Shaping a nanobody against a fungal ABM domain protein

The target is an ABM domain-containing protein from the fungal family Marasmiaceae, and the sequence used here may be just one domain of it. The binder is a nanobody (VHH) of 113 residues. Every structure and binding outcome below comes from computation, and none is a laboratory measurement.

Target sequence: MATLPETIKYVKGKFILIATVTAKEGKADELQKHLAAVREVANSSQEPGTLTYRTARGFGEESNKFVVVEEYENPAVLAHHASSAQYLALKESGVAAEISIALFDEFQ

Starting nanobody: QVQLVESGGGLVQPGRSLRLSCAASGYIDEILRGAWYRQAPGKQRELVASIFGSVFTDYADSVKGRFTISRDNGKNTVYLQMNSLKPEDTAVYYCNVISDDYWGQGTQVTVSS

Predicted structure:
């Protein structure tokens, strides 16, 4: 299960979340399909508070690694996003070997 | 304005189980984050488990596989299921469910043969 940094307790409003995901051996293409499905719902009208959701895959020897760049209006939106059927399907698929999450306050 | 009440502690033999509850009362929307900490005499308070939303959980290495944190969306309650208890789990357990500003009074867990 993915670990959310305890620093979430300091977040009051908008924040950026960077997720890095490593696929299990032989599962990278399946992971990509799951991430694309989550991205579709995240960018839909079902998640109006999800402000940014972009997925990217590593090159060459890093093609089993993915990054997801996310921005949410507030922490409750993250909780809502993580309750979607597509997110739960990704979690239940077991295709990810490692997941790392970091939180950021965007500066100007 | 918000009160947290921990319950479920007690004296048990090693290998047994306990279930801690932390009920929040007062005005709050929905508990997004819950956490259990523990503090043994003379030691620093340490994070035992945390939960955010429905899917994000974290555990101290010393309790992984033995303890399970959960929450009840409709009851504003956070639980800690503690299985296979060991003497080193002896501590006062505190919950924190809204922010670092809200703590309960604690519930004592003593594991002793």
């Amino acid at each position: 299960m993915a670990t959310l940094p305890e620093t979430i307790k300091y977040v009051k409003g908008k924040f950026i979340l960077i997720a890095t995901v490593t696929a299990k051996e032989g599962k990278a293409d399946e992971l990509q399909k799951h991430l694309a499905a989550v991205r579709e719902v995240a960018n839909s009208s079902q998640e109006p508070g999800t402000l940014t959701y972009r997925t990217a895959r590593g090159f060459g020897e890093e093609s089993n690694k993915f990054v997801v760049v996310e921005e949410y209006e507030n922490p409750a939106v993250l909780a809502h996003h993580a309750s979607s059927a597509q997110y739960l399907a990704l979690k239940e698929s077991g295709v990810a070997a490692e997941i790392s999450i970091a939180l950021f306050d965007e500066f100007q | 304005q918000v009160q947290l009440v921990e319950s479920g502690g007690g004296l048990v033999q090693p290998g047994r189980s306990l279930r801690l509850s932390c009920a929040a009362s007062g005005y709050i929307d929905e508990i997004l984050r819950g956490a259990w900490y523990r503090q043994a005499p003379g030691k620093q308070r340490e994070l035992v488990a945390s939960i955010f939303g429905s899917v994000f959980t974290d555990y101290a290495d010393s309790v992984k596989g033995r303890f399970t944190i959960s929450r009840d969306n409709g009851k504003n309650t956070v639980y800690l299921q503690m299985n296979s208890l060991k003497p080193e789990d002896t501590a006062v357990y505190y919950c924190n469910v809204i922010s670092d500003d809200y703590w309960g009074q604690g519930t004592q867990v003593t594991v002793s043969s």

The site combines the target's N-terminal stretch, which includes the charged Glu6 and Lys9, with a largely nonpolar helical surface running from Pro75 to Lys91. Numbering is sequential along each chain, so it does not follow an antibody scheme.

At the start, the nanobody leans heavily on its CDR2 loop. Its Phe52 and Phe56 both rest against the target's Leu4 and Leu78, its Val55 meets the target's Tyr87 and Lys91, and its Ser50 hydrogen bonds to the target's Glu6. Arg33 in CDR1 and Asp100 in CDR3 form salt bridges with the target's Glu6 and Lys9, respectively.

Each step applies one or more mutations to the reference, meaning the best design so far. Mutations are always in the nanobody.

Step 1. Does predicted binding rise after Leu32Lys? Result: No, it falls. In the reference, Leu32 of CDR1 lies against the target's Pro75 and Ala76. With lysine there, the model cannot place the nanobody reliably, so there are no new contacts to inspect. A charged tip plausibly suits that small nonpolar patch poorly. Leu32 stays.

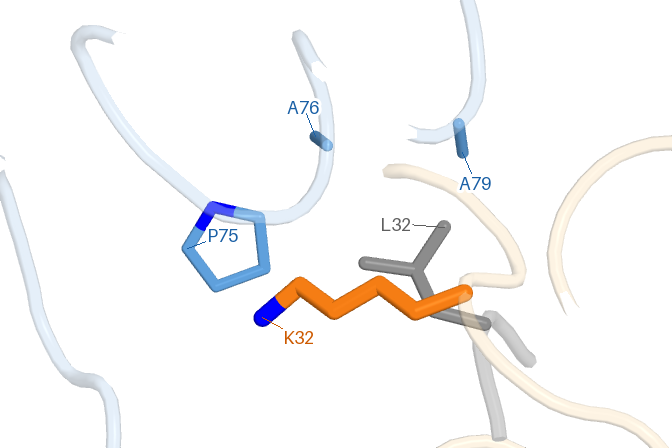
Leu32Lys near the target's Pro75, Ala76 and Ala79, with the old side chain in gray, the new one in orange and target residues in blue. The close-ups each come from a single predicted structure, whose polar contacts are dashed; the text counts only contacts that most of the models share.

Step 2. Will Phe56Leu let the nanobody engage the target more strongly? Result: No, less strongly, by prediction. The ring of Phe56 in CDR2 spans the target's Leu4, Leu78, Ala82 and Ile101, and the variant has no dependable bound structure. Leucine is hydrophobic but smaller, and may not fill the space in this arrangement. The reference stands.

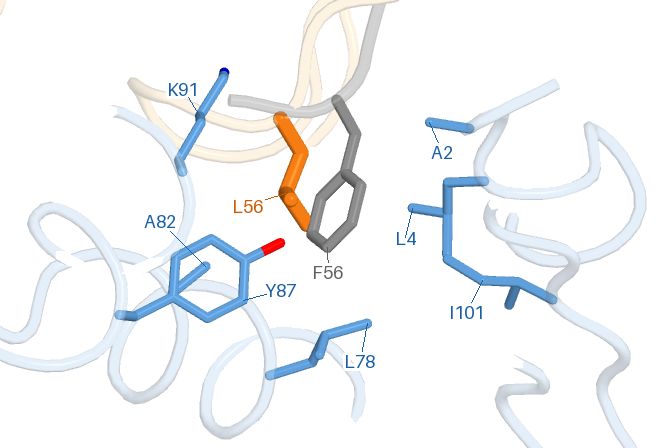
Phe56Leu among the target's Leu4, Leu78, Ala82 and Ile101.

Step 3. What would you expect Leu32Gly to do to binding, if anything? Result: Probably weaken it. Glycine removes the side chain that touches the target's Pro75 and Ala76 and makes the loop more flexible. Either could matter, and the modelled complex is too uncertain to tell them apart. Leucine is kept.

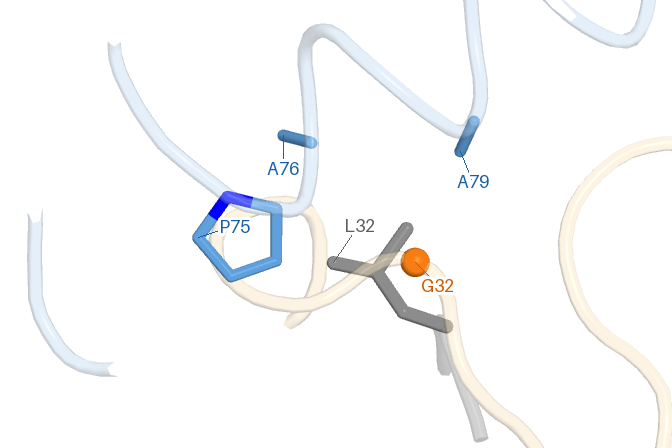
Leu32Gly beside the target's Pro75, Ala76 and Ala79.

Step 4. Relative to the reference, would Arg33Tyr + Ile98Gln be expected to raise or lower binding? Result: Raise it, most likely. Arg33 pairs with the target's Glu6 but also sits close to the like-charged Lys9. Tyr33 gives up the salt bridge and rests against the target's Ile8 and Lys9. In CDR3, Ile98 has no lasting contact, and Gln98 only grazes that same lysine. The nanobody's Asn96 and Asp100 gain hydrogen bonds to the target's Lys9 and Tyr10, respectively, while Phe56 trades the target's Ile101 for Tyr87. Relief of charge repulsion is a plausible contributor, but neither mutation can be credited alone. Both enter the reference.

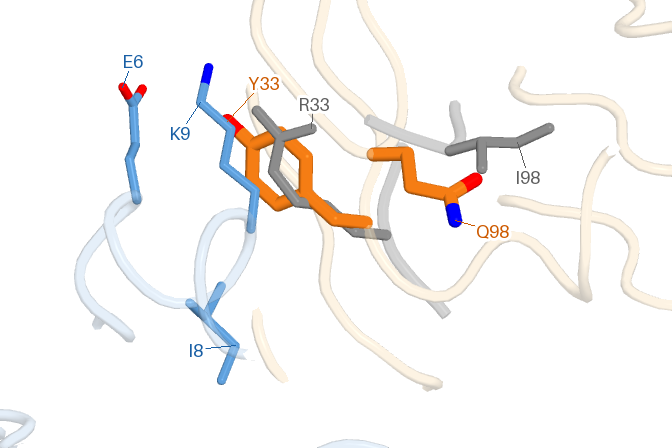
Arg33Tyr + Ile98Gln with the target's Glu6, Ile8 and Lys9.

Step 5. Is predicted binding worse or better with Leu32Lys on this updated reference? Result: Worse. Leu32 still covers the target's Pro75 and Ala76, and replacing it again leaves the nanobody's position unresolved. A neutral neighbor at position 33 is evidently not enough to accommodate the lysine, which is dropped.

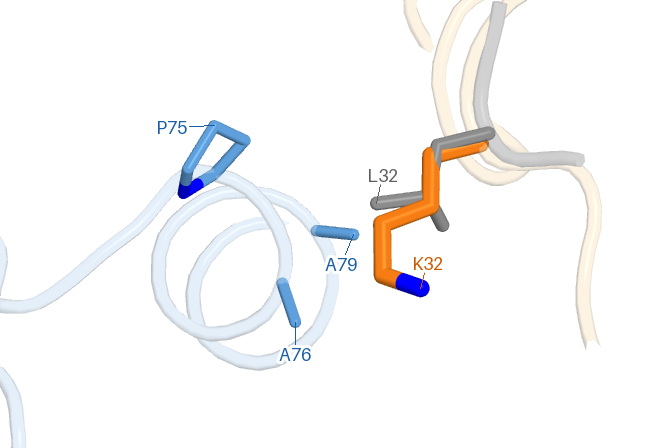
Leu32Lys facing the target's Pro75, Ala76 and Ala79.

Step 6. Does modelled binding rise after Phe56Val? Result: No, it falls. Phe56 contacts the target's Leu4, Leu78, Ala82 and Tyr87, whereas valine merely brushes Leu4 and Ala82. The nanobody's Tyr37 picks up a hydrogen bond to the target's Lys9, apparently too little to compensate. Valine looks too short for this hydrophobic patch, and Phe56 remains.

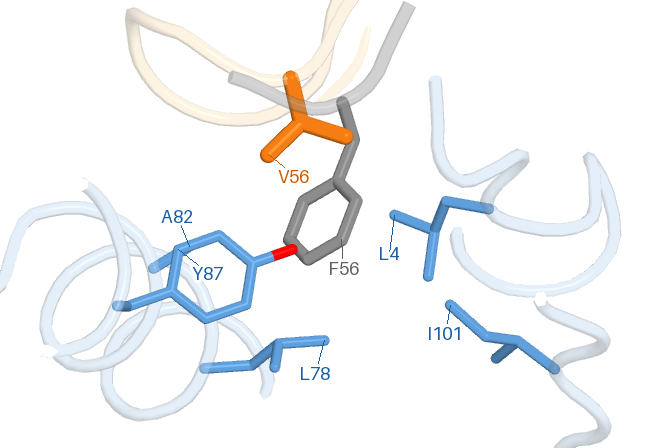
Phe56Val with the target's Leu4, Leu78, Ala82 and Tyr87.

Step 7. Will Ser50Glu let the nanobody engage the target more strongly? Result: No, about as strongly, in the model. Ser50 of CDR2 has no persistent contact in the current reference. The longer glutamate hydrogen bonds to the target's Thr3 and lies along Pro5 and Glu6, which brings two negative charges together. The nanobody's Tyr33 and Phe52 also reach the target's Pro5, but contacts from Leu32, Tyr33 and Asn96 to the target's Pro75, Ile8 and Lys9 disappear. Gains and losses seem to cancel, and the reference is unchanged.

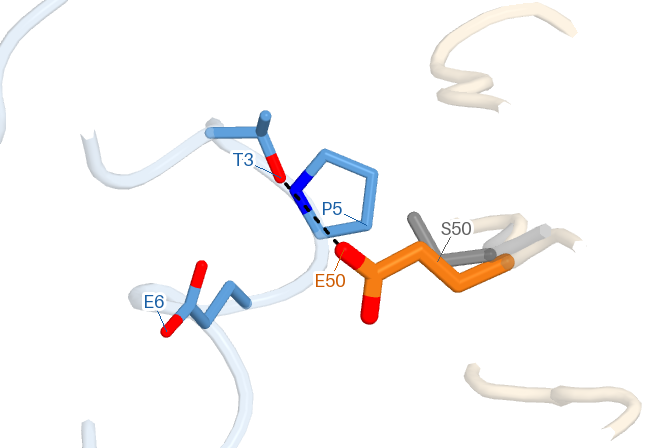
Ser50Glu next to the target's Thr3, Pro5 and Glu6.

Step 8. What would you expect Asp58Ser to do to binding? Result: Probably strengthen it. Asp58 in CDR2 sits against the target's Thr3, while serine only skims Thr3 and Glu6. The gains appear nearby, where the nanobody's Tyr33 and Ser50 both hydrogen bond to the target's Glu6, although Phe56 loses touch with the target's Tyr87. Removing a negative charge may make that glutamate easier to approach. Ser58 joins the reference.

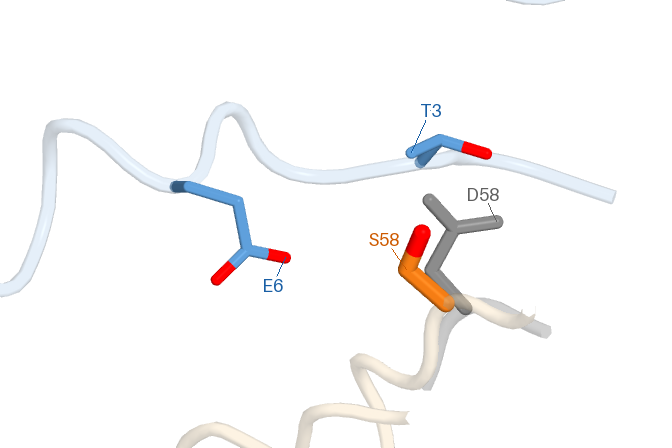
Asp58Ser by the target's Thr3 and Glu6.

Step 9. Would Glu30Ser + Leu32Lys + Phe56Leu be expected to raise or lower binding relative to the reference? Result: Lower it, and by a lot. Glu30 in CDR1 has no regular partner, but Leu32 contacts the target's Pro75 and Ala76, and Phe56 its Leu4, Leu78 and Ala82. No trustworthy complex emerges. Disturbing both hydrophobic contacts is a reasonable suspect, though this step cannot apportion the loss. None of the three is kept.

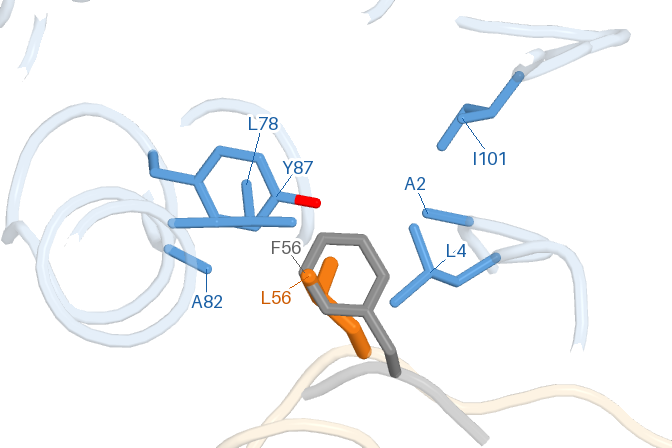
The Phe56Leu mutation of this set, near the target's Leu4, Leu78 and Ala82.

Step 10. Is predicted binding worse or better with Phe56Leu alone, now that Ser58 is present? Result: Much worse. Leu56 touches the target's Ala82 and Tyr87 but misses Leu4 and Leu78, which phenylalanine reaches. The nanobody's Tyr33 and Ser50 lose their hydrogen bonds to the target's Glu6. Its Tyr37 takes up that glutamate instead, and Val55 reaches the target's Leu88. In this arrangement leucine seems unable to hold the middle of the patch, so Phe56 stays.

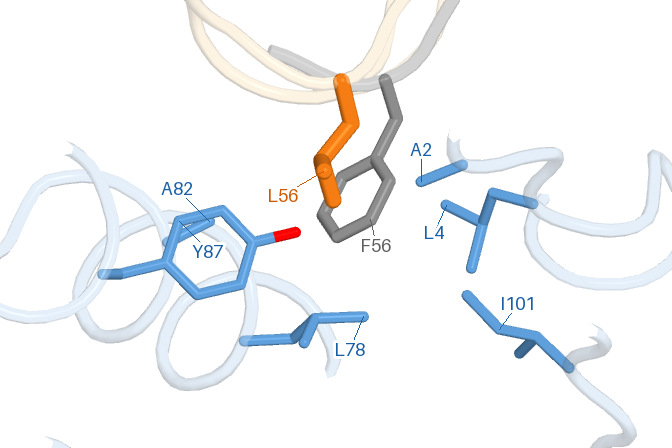
Phe56Leu with the target's Leu4, Leu78, Ala82 and Tyr87.

Step 11. Does computed binding rise after Leu32Lys + Phe56Leu? Result: No, it falls steeply. The pair replaces the residue lying on the target's Pro75 and Ala76 and the one lying on its Leu4, Leu78 and Ala82, and the model finds no convincing placement. The large predicted loss in step 9 therefore does not require Glu30Ser. The reference holds.

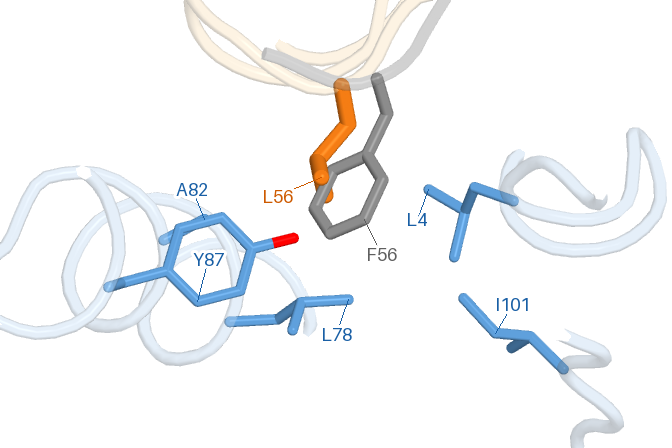
Phe56Leu, one of the pair, beside the target's Leu4, Leu78 and Ala82.

Step 12. Will Ser50Glu + Phe56Leu let the nanobody engage the target more strongly? Result: No, far less strongly, according to the prediction. Ser50 now hydrogen bonds to the target's Glu6, and glutamate would put a like charge in its place, while position 56 loses its ring against the target's Leu4, Leu78 and Ala82. The bound structure is too doubtful to confirm either explanation. Neither mutation is carried forward.

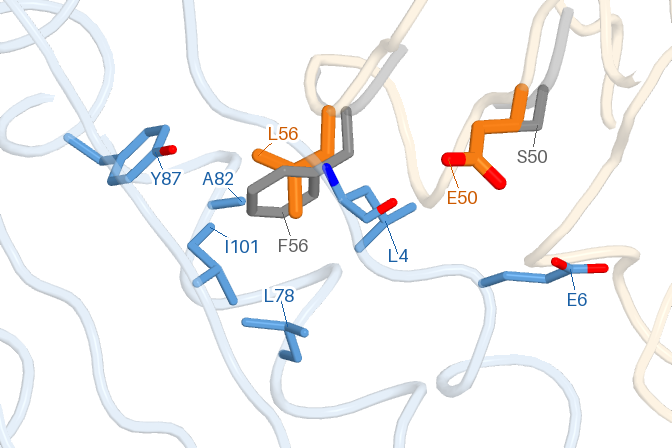
Ser50Glu + Phe56Leu with the target's Leu4, Glu6, Leu78 and Ala82.

Step 13. What would you expect Leu32Lys + Ser50Glu + Phe56Leu to do to binding? Result: Probably strengthen it. The nanobody shifts on the target. Position 32 leaves the target's Pro75 and Ala76, and the lysine lies along Ala79, His80 and Ser83, hydrogen bonding to His80. That suits a side chain with a nonpolar stem and a polar tip. Glu50 gives up serine's bond to the target's Glu6 and lightly touches Ile8 and Lys9. Leu56 keeps the target's Leu4, Leu78 and Ala82 and adds Ala2. The nanobody's Tyr33 lets go of the target's Glu6, Ile8 and Lys9, while framework Leu47 gains the target's Lys9 and Val55 settles on its Tyr87 and Lys91. Since steps 11 and 12 each lack just one of these mutations, Lys32 and Glu50 appear to depend on each other when Leu56 is present. All three enter the reference.

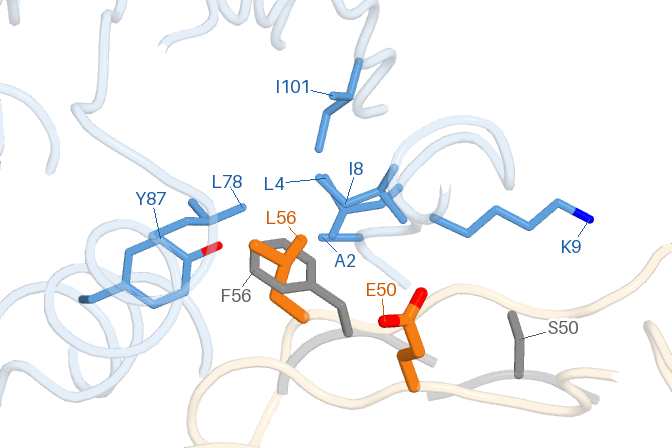
The Ser50Glu and Phe56Leu mutations near the target's Ala2, Leu4, Ile8, Lys9 and Leu78.

Step 14. Relative to this new reference, would Glu30Ser + Ser99Asp be expected to raise or lower binding? Result: Neither; it likely stays about the same. Position 30 in CDR1 and position 99 in CDR3 make no sustained contact with the target before or after, which fits the lack of effect. The reference keeps Glu30 and Ser99.

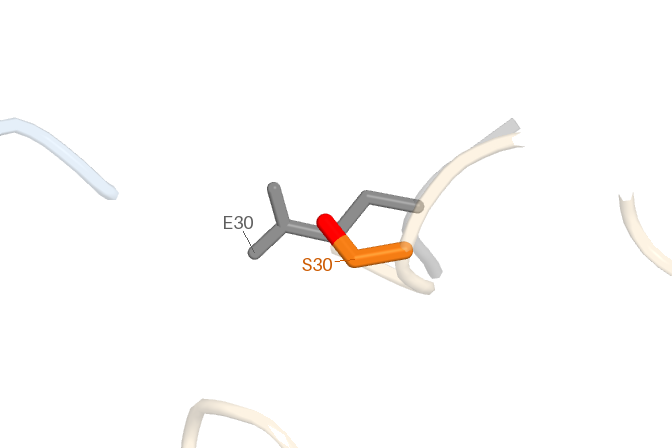
Glu30Ser, with no target residue close enough to be drawn.

Step 15. Is predicted binding worse or better with Tyr33Ser + Leu56Phe? Result: Much worse. Tyr33 only grazes the target's Ala79, whereas Leu56 nestles against its Ala2, Leu4, Leu78 and Ala82. The variant cannot be positioned with any certainty. Phenylalanine may be too bulky for the shifted arrangement, or Tyr33 may support the nanobody's own loops, and the pair does not separate these ideas. Both mutations are discarded.

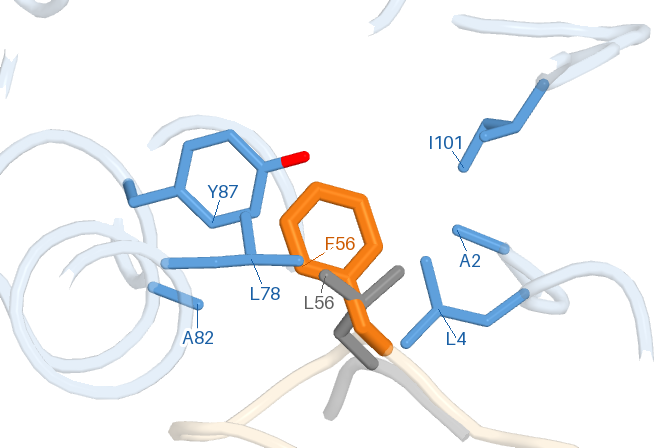
Leu56Phe, one of the pair, among the target's Ala2, Leu4, Leu78 and Ala82.

Step 16. Does modelled binding rise after Leu56Val? Result: No, it falls sharply. The model no longer settles on a bound arrangement. Valine is a carbon shorter than leucine and probably cannot span the target's Ala2, Leu4, Leu78 and Ala82, echoing its poor reach in step 6. Leu56 stays.

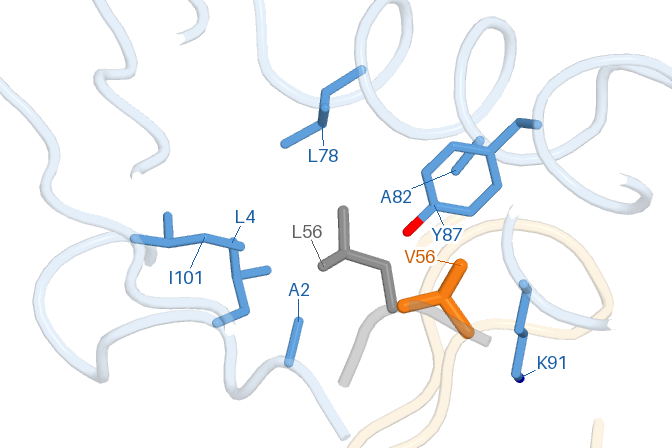
Leu56Val facing the target's Ala2, Leu4, Leu78 and Ala82.

Step 17. Will Gly53Thr + Val55Leu let the nanobody engage the target more strongly? Result: No, far less strongly, by prediction. In CDR2, Gly53 skims the target's Ala79, Ala82 and Ser83, and Val55 rests on its Tyr87 and Lys91. Both mutations add bulk close to the helical surface, and losing glycine also restricts the backbone. Crowding is plausible, but no reliable structure shows it or singles out either mutation. The reference is retained.

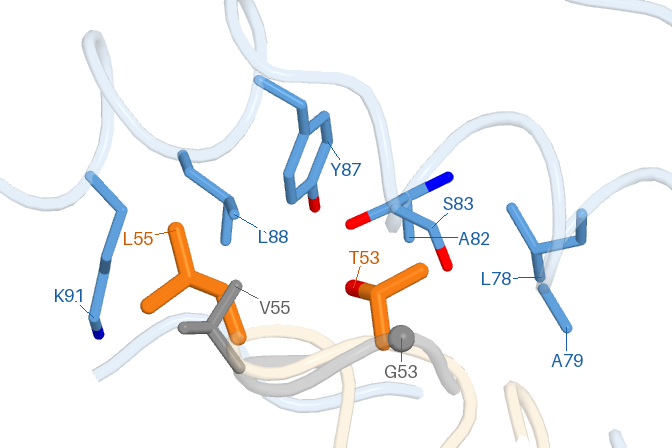
Gly53Thr + Val55Leu laid onto the reference's pose, near the target's Ala79, Ala82, Ser83, Tyr87 and Lys91.

Step 18. What would you expect Leu56Ile to do to binding? Result: Probably weaken it a great deal. Isoleucine keeps the target's Leu4 and Ala82 and adds Tyr87, but loses Ala2 and Leu78. The nanobody's Thr57 gains a hydrogen bond to the backbone of the target's Ala2, while its Leu47 loses the target's Lys9. The two isomers are the same size, so shape is the likely issue: isoleucine branches next to the backbone, as valine does. Leucine is kept.

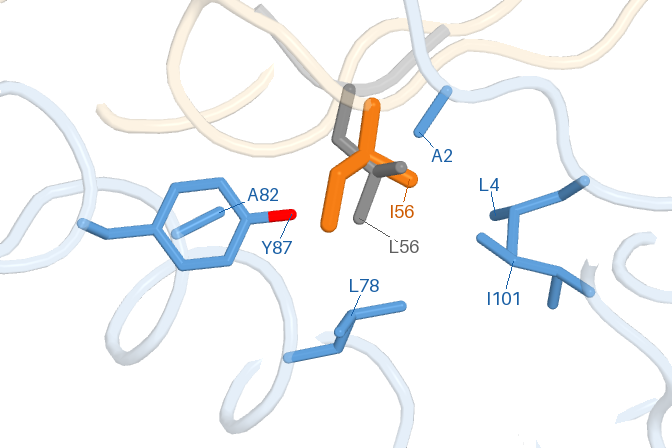
Leu56Ile with the target's Ala2, Leu4, Leu78, Ala82 and Tyr87.

Step 19. Would Lys32Leu + Ser54Ala + Tyr59Leu be expected to raise or lower binding relative to the reference? Result: Lower it, most likely by a wide margin. Leucine cannot reproduce the hydrogen bond from Lys32 to the target's His80. In CDR2, Ser54 has only glancing contact with the target's Ala82 and Leu88, as Tyr59 does with its Glu6. Losing the lysine is a natural suspect, but with three mutations and an unresolved complex, that remains an inference. None is adopted.

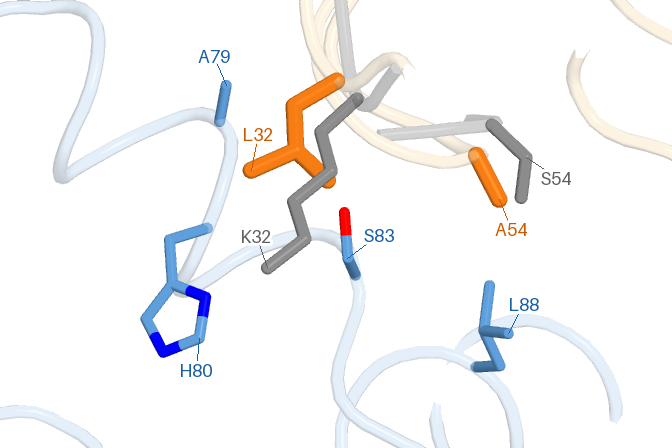
The Lys32Leu and Ser54Ala mutations laid onto the reference's pose, near the target's Ala79, His80, Ser83 and Leu88.

The best design is the one from step 13, carrying Leu32Lys + Arg33Tyr + Ser50Glu + Phe56Leu + Asp58Ser + Ile98Gln. It is predicted to bind far better than the starting nanobody, although its modelled interface is only moderately confident.

Final nanobody: QVQLVESGGGLVQPGRSLRLSCAASGYIDEIKYGAWYRQAPGKQRELVAEIFGSVLTSYADSVKGRFTISRDNGKNTVYLQMNSLKPEDTAVYYCNVQSDDYWGQGTQVTVSS

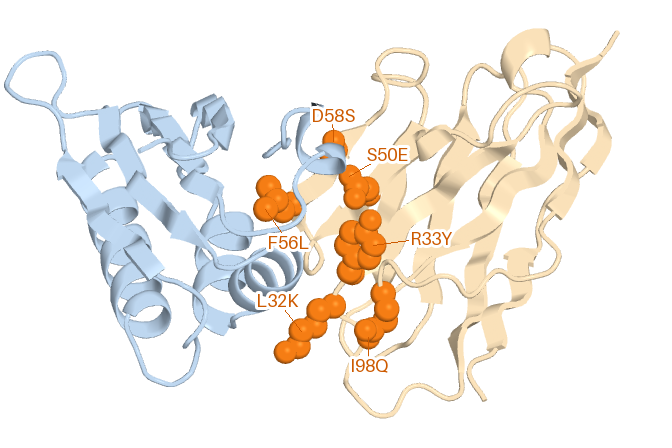
The whole final complex, with the target in pale blue, the nanobody in pale orange and the side chains that differ from the start as orange spheres.

For this target, the predictions favor a hydrophobic CDR2 centered on the target's Leu4 and Leu78. The nanobody's Phe52, never mutated here, covers both along with the target's Ile8, Pro75 and Ala79, while Val55 meets its Tyr87 and Lys91. Position 56 needs a hydrophobic side chain that reaches the target's Leu78: phenylalanine in the early arrangement, leucine in the shifted one.

Around that core, the predictions favor lysine at position 32 reaching the target's His80, but only in the company of Glu50 and Leu56. They favor a small, neutral serine at 58, which in the final model hydrogen bonds to the backbone of the target's Leu4 and Pro5. Beside it, the nanobody's Thr57 pairs backbone to backbone with that leucine, and its Leu47 rests on the target's Lys9. Tyr33 and Gln98 are favored as a pair.

The predictions argue against valine or isoleucine at 56, enlarging 53 and 55 together, and introducing Lys32 or Leu56 alone. Like charges near the target's Glu6 and Lys9 also look worth avoiding, and the nanobody's Asp61 remains an untested example beside Glu6. Above all, they favor judging positions 32, 50 and 56 as a set, because what suits each appears to depend on how the whole nanobody sits.